# Fitting a helical minibinder to a Carboxydocella toxin

The site on this target poses a mixed chemical problem. Its helices present aromatic and aliphatic side chains interspersed with glutamate, lysine and arginine, so a binder has to cover nonpolar surface while accommodating charges that are costly to remove from water. The target is a death-on-curing family toxin of a type II toxin-antitoxin system, from an unclassified Carboxydocella.

Target sequence, possibly one domain of the protein: MKVLNIEQLLFLHFSIIEATGGSHGLRDLGLLKAAVARPWAGFGEVEFYPEIYDKAAVLTHSIINNHPFIDGNKRTGIAVGVLTLKINNINFKVDQEEMVRFVMQIAQGQVDWPQIAKWFRRHSCISRS

Starting minibinder, 71 residues: DLEERFERFKEVIREVLRILRENGFPDRDTLAKAFIKAFKKHFGAGDGDDDDEDEFIRLFFEVILELFKFR

The predicted pose of the binder on its target:
Amino acid sequence: MKVLNIEQLLFLHFSIIEATGGSHGLRDLGLLKAAVARPWAGFGEVEFYPEIYDKAAVLTHSIINNHPFIDGNKRTGIAVGVLTLKINNINFKVDQEEMVRFVMQIAQGQVDWPQIAKWFRRHSCISRS
Amino acid sequence: DLEERFERFKEVIREVLRILRENGFPDRDTLAKAFIKAFKKHFGAGDGDDDDEDEFIRLFFEVILELFKFR
Repeated sequence: MKVLNIEQLLFLHFSIIEATGGSHGLRDLGLLKAAVARPWAGFGEVEFYPEIYDKAAVLTHSIINNHPFIDGNKRTGIAVGVLTLKINNINFKVDQEEMVRFVMQIAQGQVDWPQIAKWFRRHSCISRS
Repeated sequence: DLEERFERFKEVIREVLRILRENGFPDRDTLAKAFIKAFKKHFGAGDGDDDDEDEFIRLFFEVILELFKFR
């Protein structure tokens, strides 16, 4: 089970700003480190976020709501969640207008991580070559 | 060093995006292959397994191109 590390997330954010516009920059390194660590949170052998959909969801939620970047937190948050699914052999497809509405709801505090995990699962299927 | 790797990465991303904007509408597979080659050229010897790194790079750009209406 794989989740993006901090280097990969920095590369992803830079690429998104370059491709889609906005201001570059990291606002808070501590918040970024916390976001990358959250998927692995637990105590002893008990994980708080045991499924890949849960890990992707809390990563997305943390980036969008905690604003570690100057700009592009919404775009980066959804992208890191989807990329996390894809590197674990899960295909993801969603209508772009639905995605934009859902991401805005996350940013407005209307959607918590369990709802994000359910949404990811609903729009996903396991990849077979 | 992460900062040095990031500076090289910035140059790769800017060059690929510049080429895309100048040449219009190449197919996505051709773009992904070109980006993978450019990424590997600037990063040199990677973290080990070439097949896993290639797959990550491909999926990385697939997400950017598929989720956002790139222009």

The starting binder meets the target through its first and third helices. Each mutant is made from the best design so far and compared with it. All structures and shifts in binding described here are computed, and none is measured.

## Arg14→Tyr and Lys69→Ser

Per the model, Arg14→Tyr with Lys69→Ser probably lowers affinity for the target, and the starting design stays. Arg14, in the binder's first helix, forms a salt bridge with target Glu18, and Lys69, in the third, rests against target Gln96. The mutant cannot be placed reliably. Losing the charge pair is a plausible cost, although the two changes are not separated.

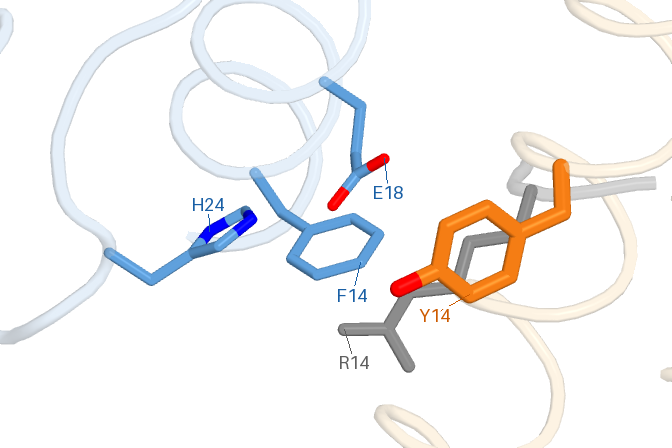
Arg14→Tyr near target Phe14, Glu18 and His24, with the old side chain gray, the new one orange and target residues blue. Only one of the repeated predictions is pictured each time, with dashes for its possible hydrogen bonds; the text counts only contacts that most of the models share.

## Leu2→Trp and Leu67→Met

Versus the starting design, the mutant with Leu2→Trp and Leu67→Met is predicted to bind better, and both changes are kept. At the start of the first helix, leucine reaches only target Glu7, whereas the broad indole also covers target Leu10 and Phe11. In the third helix, Met67 keeps target Ala79 and exchanges Val82 and Met99 for Arg75. The added nonpolar coverage at position 2 may contribute, but either change could be responsible.

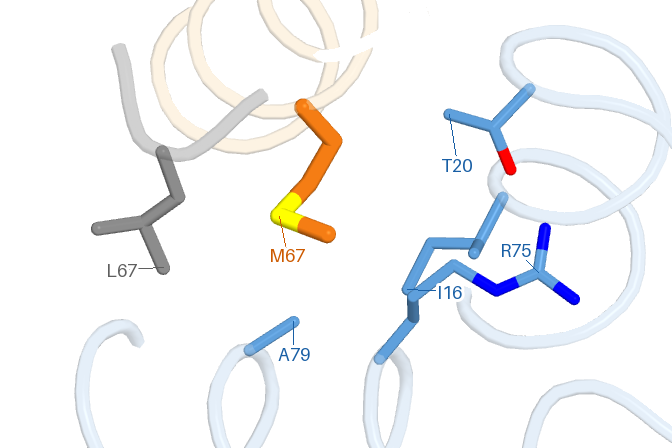
Leu67→Met near target Ile16, Thr20, Arg75 and Ala79, with the old binder laid onto the new pose.

## Ala45→Arg and Phe60→Met

In the Ala45→Arg, Phe60→Met mutant, predicted recognition of the target improves, and both changes carry forward. Loop position 45 makes no lasting contact before or after. Met60, in the third helix, touches the same target residues as the phenylalanine: Phe11, Leu12, Ser15 and Leu83. A flexible thioether may fit among them more easily than a rigid ring, though the contacts do not establish a cause.

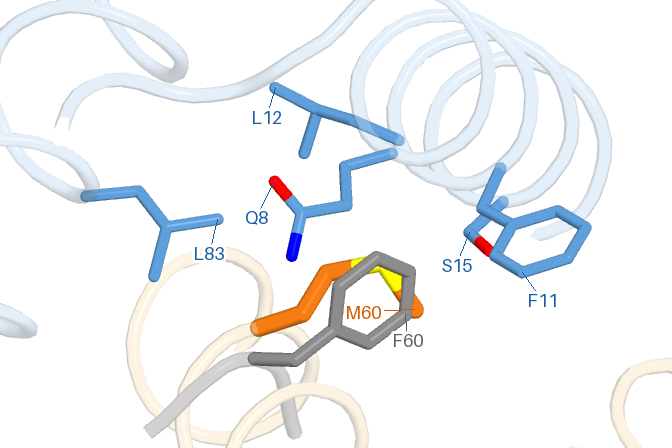
Phe60→Met among target Gln8, Phe11, Leu12, Ser15 and Leu83.

## Leu59→Ala and Arg71→Gln

The binder bearing Leu59→Ala and Arg71→Gln is predicted to underperform the best design so far and is dropped. Leu59, in the third helix, lies against target Lys86 and Ile87, which alanine only grazes. Terminal position 71 has no persistent contact in either form. Contacts also disappear along the first helix, including the hydrogen bond from binder Arg21 to the backbone of target Glu18, so the cost need not be local to position 59.

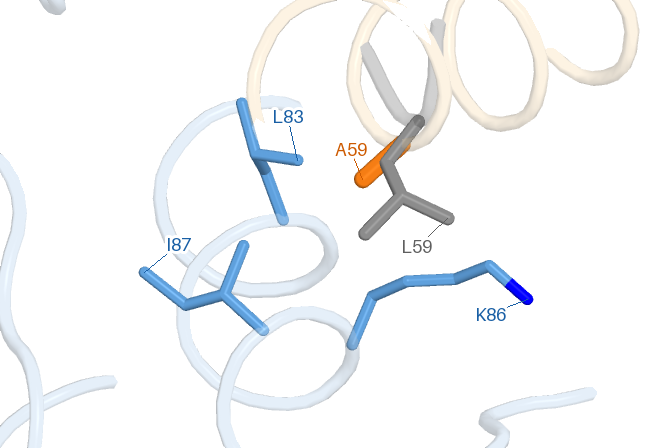
Leu59→Ala opposite target Leu83, Lys86 and Ile87.

## Arg5→Glu, Ile13→Met, Phe56→Val and Met67→Phe

Per the model, combining Arg5→Glu, Ile13→Met, Phe56→Val and Met67→Phe probably lowers affinity sharply, and none is kept. All four original residues touch the target: Arg5 pairs with its Glu7, Ile13 meets its Phe14, Ser15 and Glu18, Phe56 covers its Leu4, Gln8 and Leu83, and Met67 now sits among its Ile78, Ala79, Val82 and Met99. No dependable structure emerges for the mutant. Charge repulsion at position 5, a cavity at 56 and poor fit at 13 or 67 are all possible.

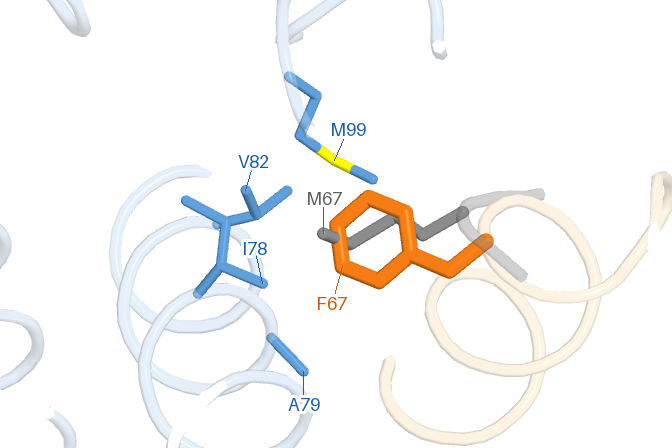
Met67→Phe beside target Ile78, Ala79, Val82 and Met99.

## Leu17→Phe and Phe43→Val

Versus the best design so far, Leu17→Phe with Phe43→Val gives better predicted binding, and both are adopted. Phe17, in the first helix, lies on target Glu18 and Ala19 just as leucine does, and its ring may cover the small alanine more fully. Position 43, in the second helix, has no stable target contact, so any effect there is presumably indirect. The gain comes despite loss of the salt bridge between binder Arg5 and target Glu7.

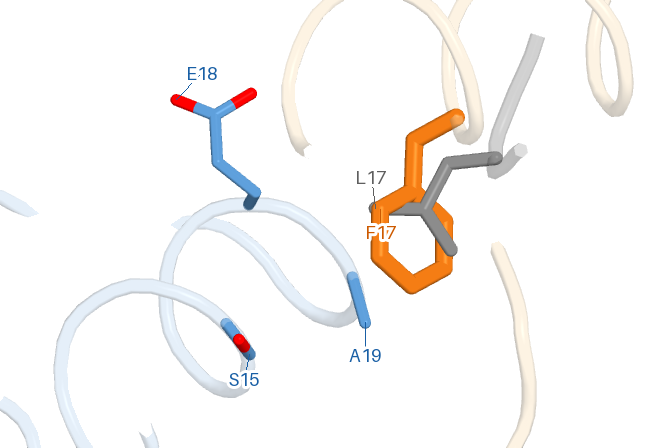
Leu17→Phe near target Ser15, Glu18 and Ala19.

## Asp52→Glu and Phe70→Asn

In the Asp52→Glu, Phe70→Asn mutant, modelled recognition is about equal to that of the best design so far, which stays. At one end of the third helix, either acid pairs with target Lys2. At the other, Phe70 only brushes target Ala19, so little seems to be lost when asparagine finds no partner.

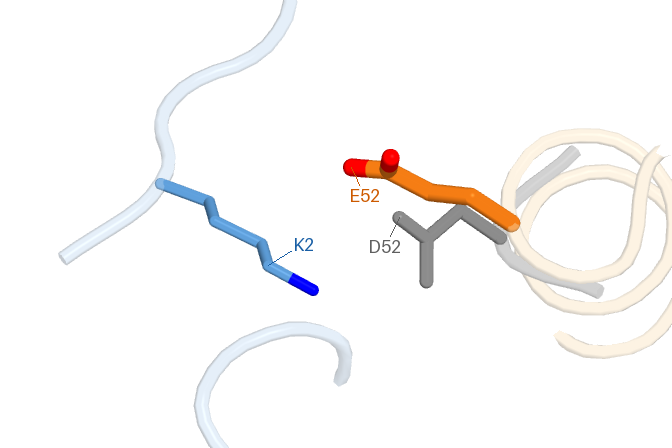
Asp52→Glu beside target Lys2.

## Phe6→Leu, Glu7→Ile and Leu59→Ala

The binder bearing Phe6→Leu, Glu7→Ile and Leu59→Ala underperforms in the prediction and is set aside. In the first helix, Phe6 spans target Leu10, Phe11 and Phe14, but leucine misses Phe14. Binder position 7 stays off the interface. Ala59 touches target Lys86 in place of Ile87, and binder Glu66 loses its salt bridge to that lysine. Reduced aromatic packing is one reasonable explanation among these.

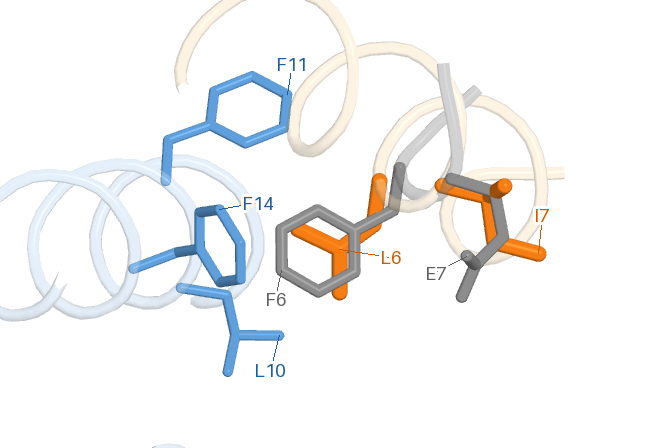
Phe6→Leu and Glu7→Ile with target Leu10, Phe11 and Phe14.

## Leu20→Ala and Asp52→Glu

Per the model, Leu20→Ala with Asp52→Glu probably leaves affinity about the same, and neither is retained. Position 20, in the first helix, does not engage the target with either side chain. Glu52 here only skims target Lys2, which suggests that the aspartate's salt bridge adds little, as is common for ion pairs near water.

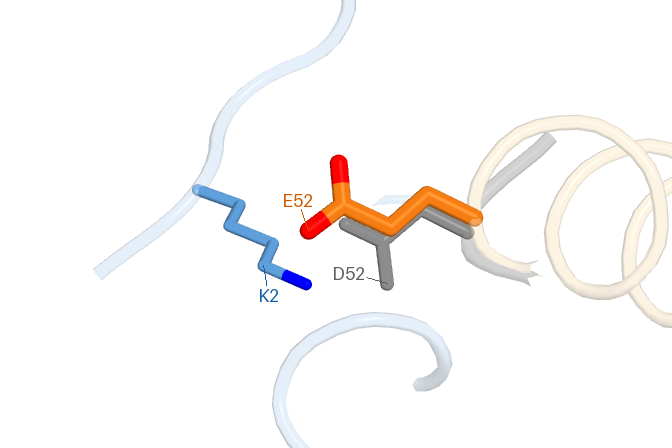
Asp52→Glu and target Lys2.

## Trp2→Phe, Val63→Ile, Glu66→Val and Lys69→Thr

Versus the best design so far, the mutant with Trp2→Phe, Val63→Ile, Glu66→Val and Lys69→Thr is expected to bind better, and all four carry forward. Phe2 gives up the indole's hydrogen bond to target Glu7 but contacts target Glu7, Leu10 and Phe11, the last of which Trp2 no longer reaches at this stage.

In the third helix, Ile63 keeps target Leu83 and Lys86 while losing Val82. Val66 forfeits the salt bridge to target Lys86, against which binder Leu59 now settles, and position 69 remains unengaged. Nonpolar packing along the lysine's hydrocarbon stem may compensate for the charge pair, but no single change can take the credit.

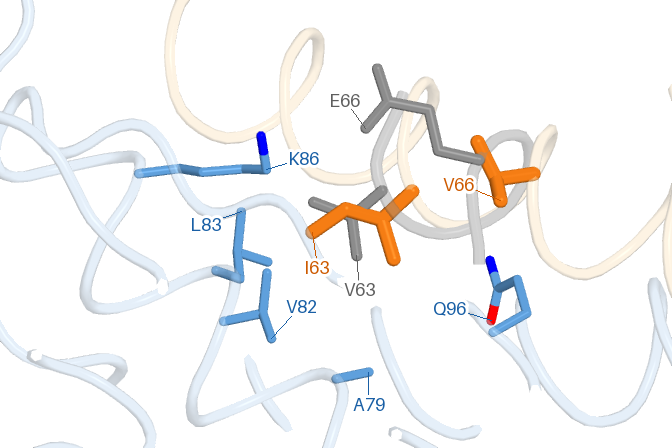
Val63→Ile and Glu66→Val near target Ala79, Val82, Leu83, Lys86 and Gln96.

## Arg14→Leu and Val66→Ile

In the Arg14→Leu, Val66→Ile mutant, predicted recognition is far poorer, and both changes are discarded. Arginine and leucine alike lie against target Phe14 and Glu18, and position 66 loses only a glancing contact with target Gln96. Binder Met67 also shifts, but the contacts do not explain so large a drop. A positive charge near target Glu18 may matter even without a steady salt bridge, which would also fit the earlier tyrosine mutant.

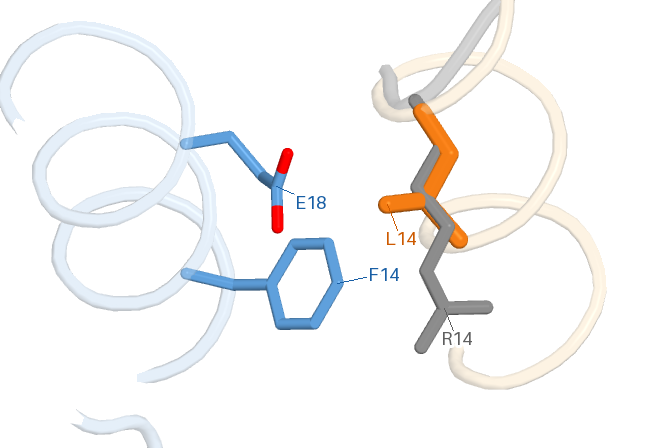
Arg14→Leu beside target Phe14 and Glu18.

## Phe2→Tyr, Phe17→Gln, Leu59→Glu and Val66→Ile

The binder bearing Phe2→Tyr, Phe17→Gln, Leu59→Glu and Val66→Ile is computed to fall far short of the best design so far and is not kept. Its placement on the target is uncertain. Three changes put polar groups where hydrocarbon meets the target: position 2 at its Leu10 and Phe11, position 17 at its Ala19, and position 59 at its Lys86 and Ile87. Stripping water from those groups could be costly, although Ile66, shared with the preceding mutant, may also be at fault.

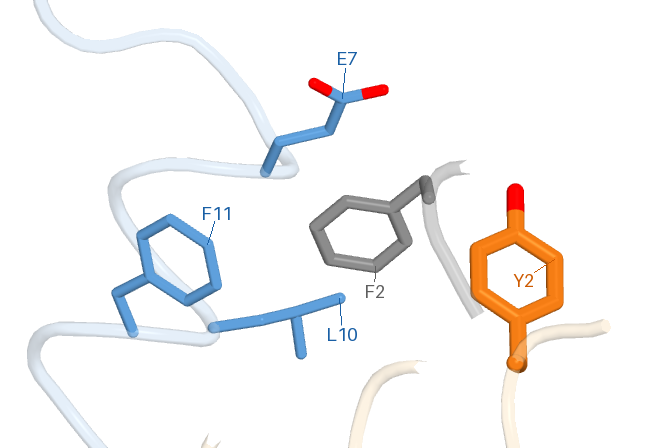
Phe2→Tyr near target Glu7, Leu10 and Phe11, with the mutant laid onto the earlier design's pose.

## Phe6→Leu, Phe9→Pro and Arg21→Lys

Per the model, Phe6→Leu, Phe9→Pro and Arg21→Lys together probably reduce affinity greatly, and the mutant is rejected. Beforehand, both first-helix rings contact target Phe11, and Arg21 donates hydrogen bonds to the backbone of target Glu18 and Ala19. The new contacts cannot be assigned with confidence. Proline is a likely culprit, since it removes a ring and lacks the amide hydrogen that a helix needs.

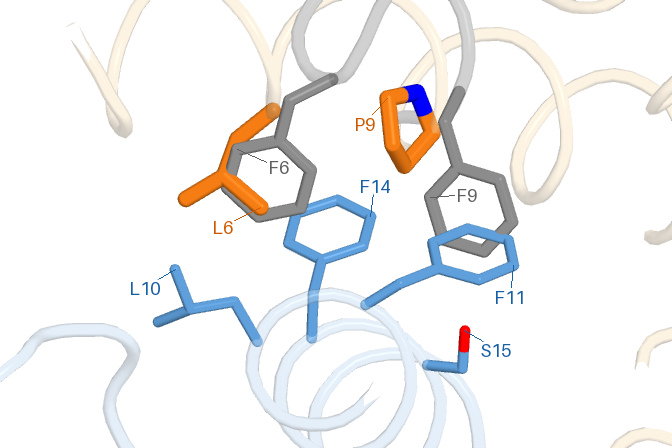
Phe6→Leu and Phe9→Pro opposite target Leu10, Phe11, Phe14 and Ser15.

## Arg21→Lys, Gly48→Asp and Ile64→Val

Versus the best design so far, the Arg21→Lys, Gly48→Asp, Ile64→Val mutant binds better in the model, and all three are adopted. Lys21 loses the backbone hydrogen bonds and scarcely reaches target Glu18, so those bonds appear dispensable. Loop position 48 has no regular partner on the target. Val64 keeps the isoleucine's contacts with target Ser15 and Ile16, while binder Ile57 gains target Phe11. The smaller side chain may let the third helix seat better, though its effect is not isolated.

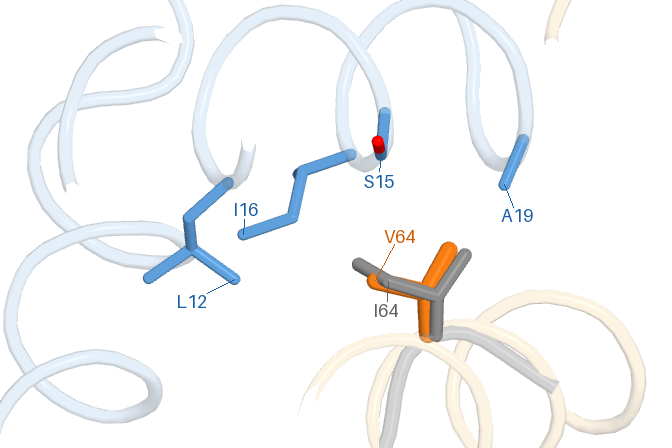
Ile64→Val near target Leu12, Ser15, Ile16 and Ala19.

## Glu3→Leu, Leu59→Ala and Phe70→Asn

In the Glu3→Leu, Leu59→Ala, Phe70→Asn mutant, computed recognition is essentially unchanged, and the best design so far stands. Position 3, in the first helix, stays clear of the target, and Asn70 touches target Gln96 as phenylalanine does. Ala59 largely withdraws from target Lys86 and Ile87, while binder Glu55 gains a salt bridge to target Lys2. Either the lost packing is offset here, or Leu59 matters less than the earlier alanine mutants suggest.

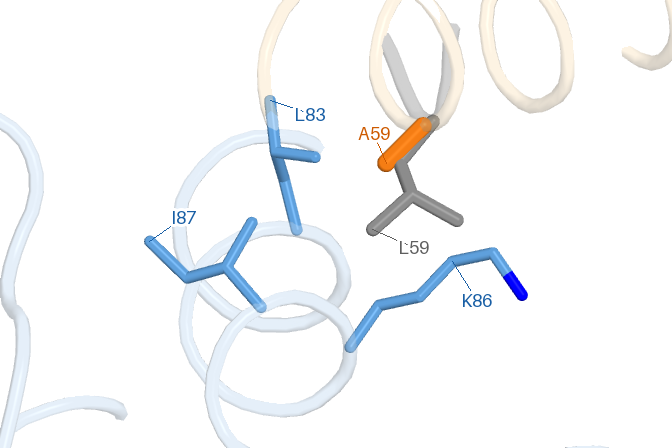
Leu59→Ala beside target Leu83, Lys86 and Ile87.

## Ile13→Thr and Leu59→Met

The binder bearing Ile13→Thr and Leu59→Met is predicted to underperform, and neither change is kept. Met59 preserves the contacts with target Lys86 and Ile87. Thr13, in the first helix, keeps target Phe14 and Glu18 but loses Ser15, and binder Val64 and Met67 both leave target Ile16. A smaller, polar side chain at position 13 may loosen the middle of the interface, although methionine could share the blame.

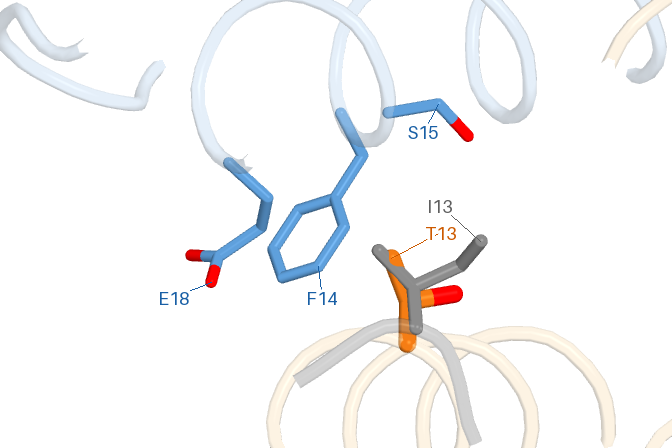
Ile13→Thr near target Phe14, Ser15 and Glu18.

## The final design and what the target wants

The best design overall is the one that adds Arg21→Lys, Gly48→Asp and Ile64→Val to the changes already kept. It is predicted to bind far better than the start, and its interface is modelled with confidence.

Final sequence: DFEERFERFKEVIREVFRILKENGFPDRDTLAKAFIKAFKKHVGRGDDDDDDEDEFIRLMFEIVLVMFTFR

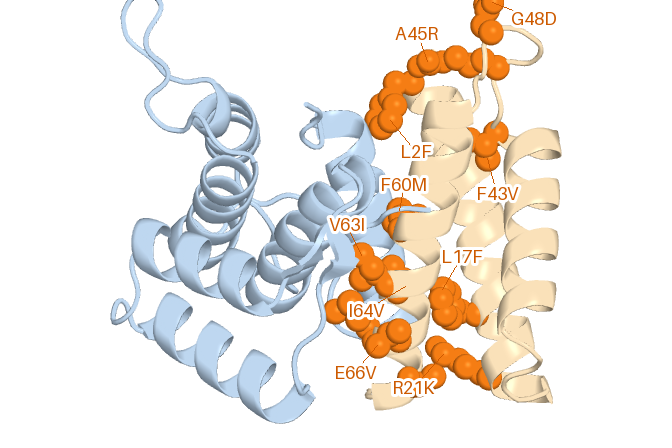
The final complex, with the target pale blue, the binder pale orange and side chains that differ from the start as orange spheres.

The predictions favor a largely nonpolar face built from two helices. On the first, they favor aromatic rings at positions 2, 6 and 9 around target Phe11, isoleucine at 13 against target Phe14 and Ser15, arginine at 14 beside target Glu18, and phenylalanine at 17 over target Ala19. On the third, Phe56 and a flexible Met60 bridge target Phe11 and Leu83, aliphatic Leu59 and Ile63 flank target Lys86, and a compact Val64 joins Met67 at target Ile16.

Binder Arg45 and Asp52 end up paired with target Glu7 and Lys2, respectively, but several salt bridges and hydrogen bonds are lost in mutants that improve, so these seem secondary to packing. The predictions disfavor mutants that remove the charge at 14, replace the ring at 6 or 56, put polar groups on the nonpolar face, carry isoleucine at 66, or place proline within the first helix. Because every mutant combines changes, each of these preferences remains an inference.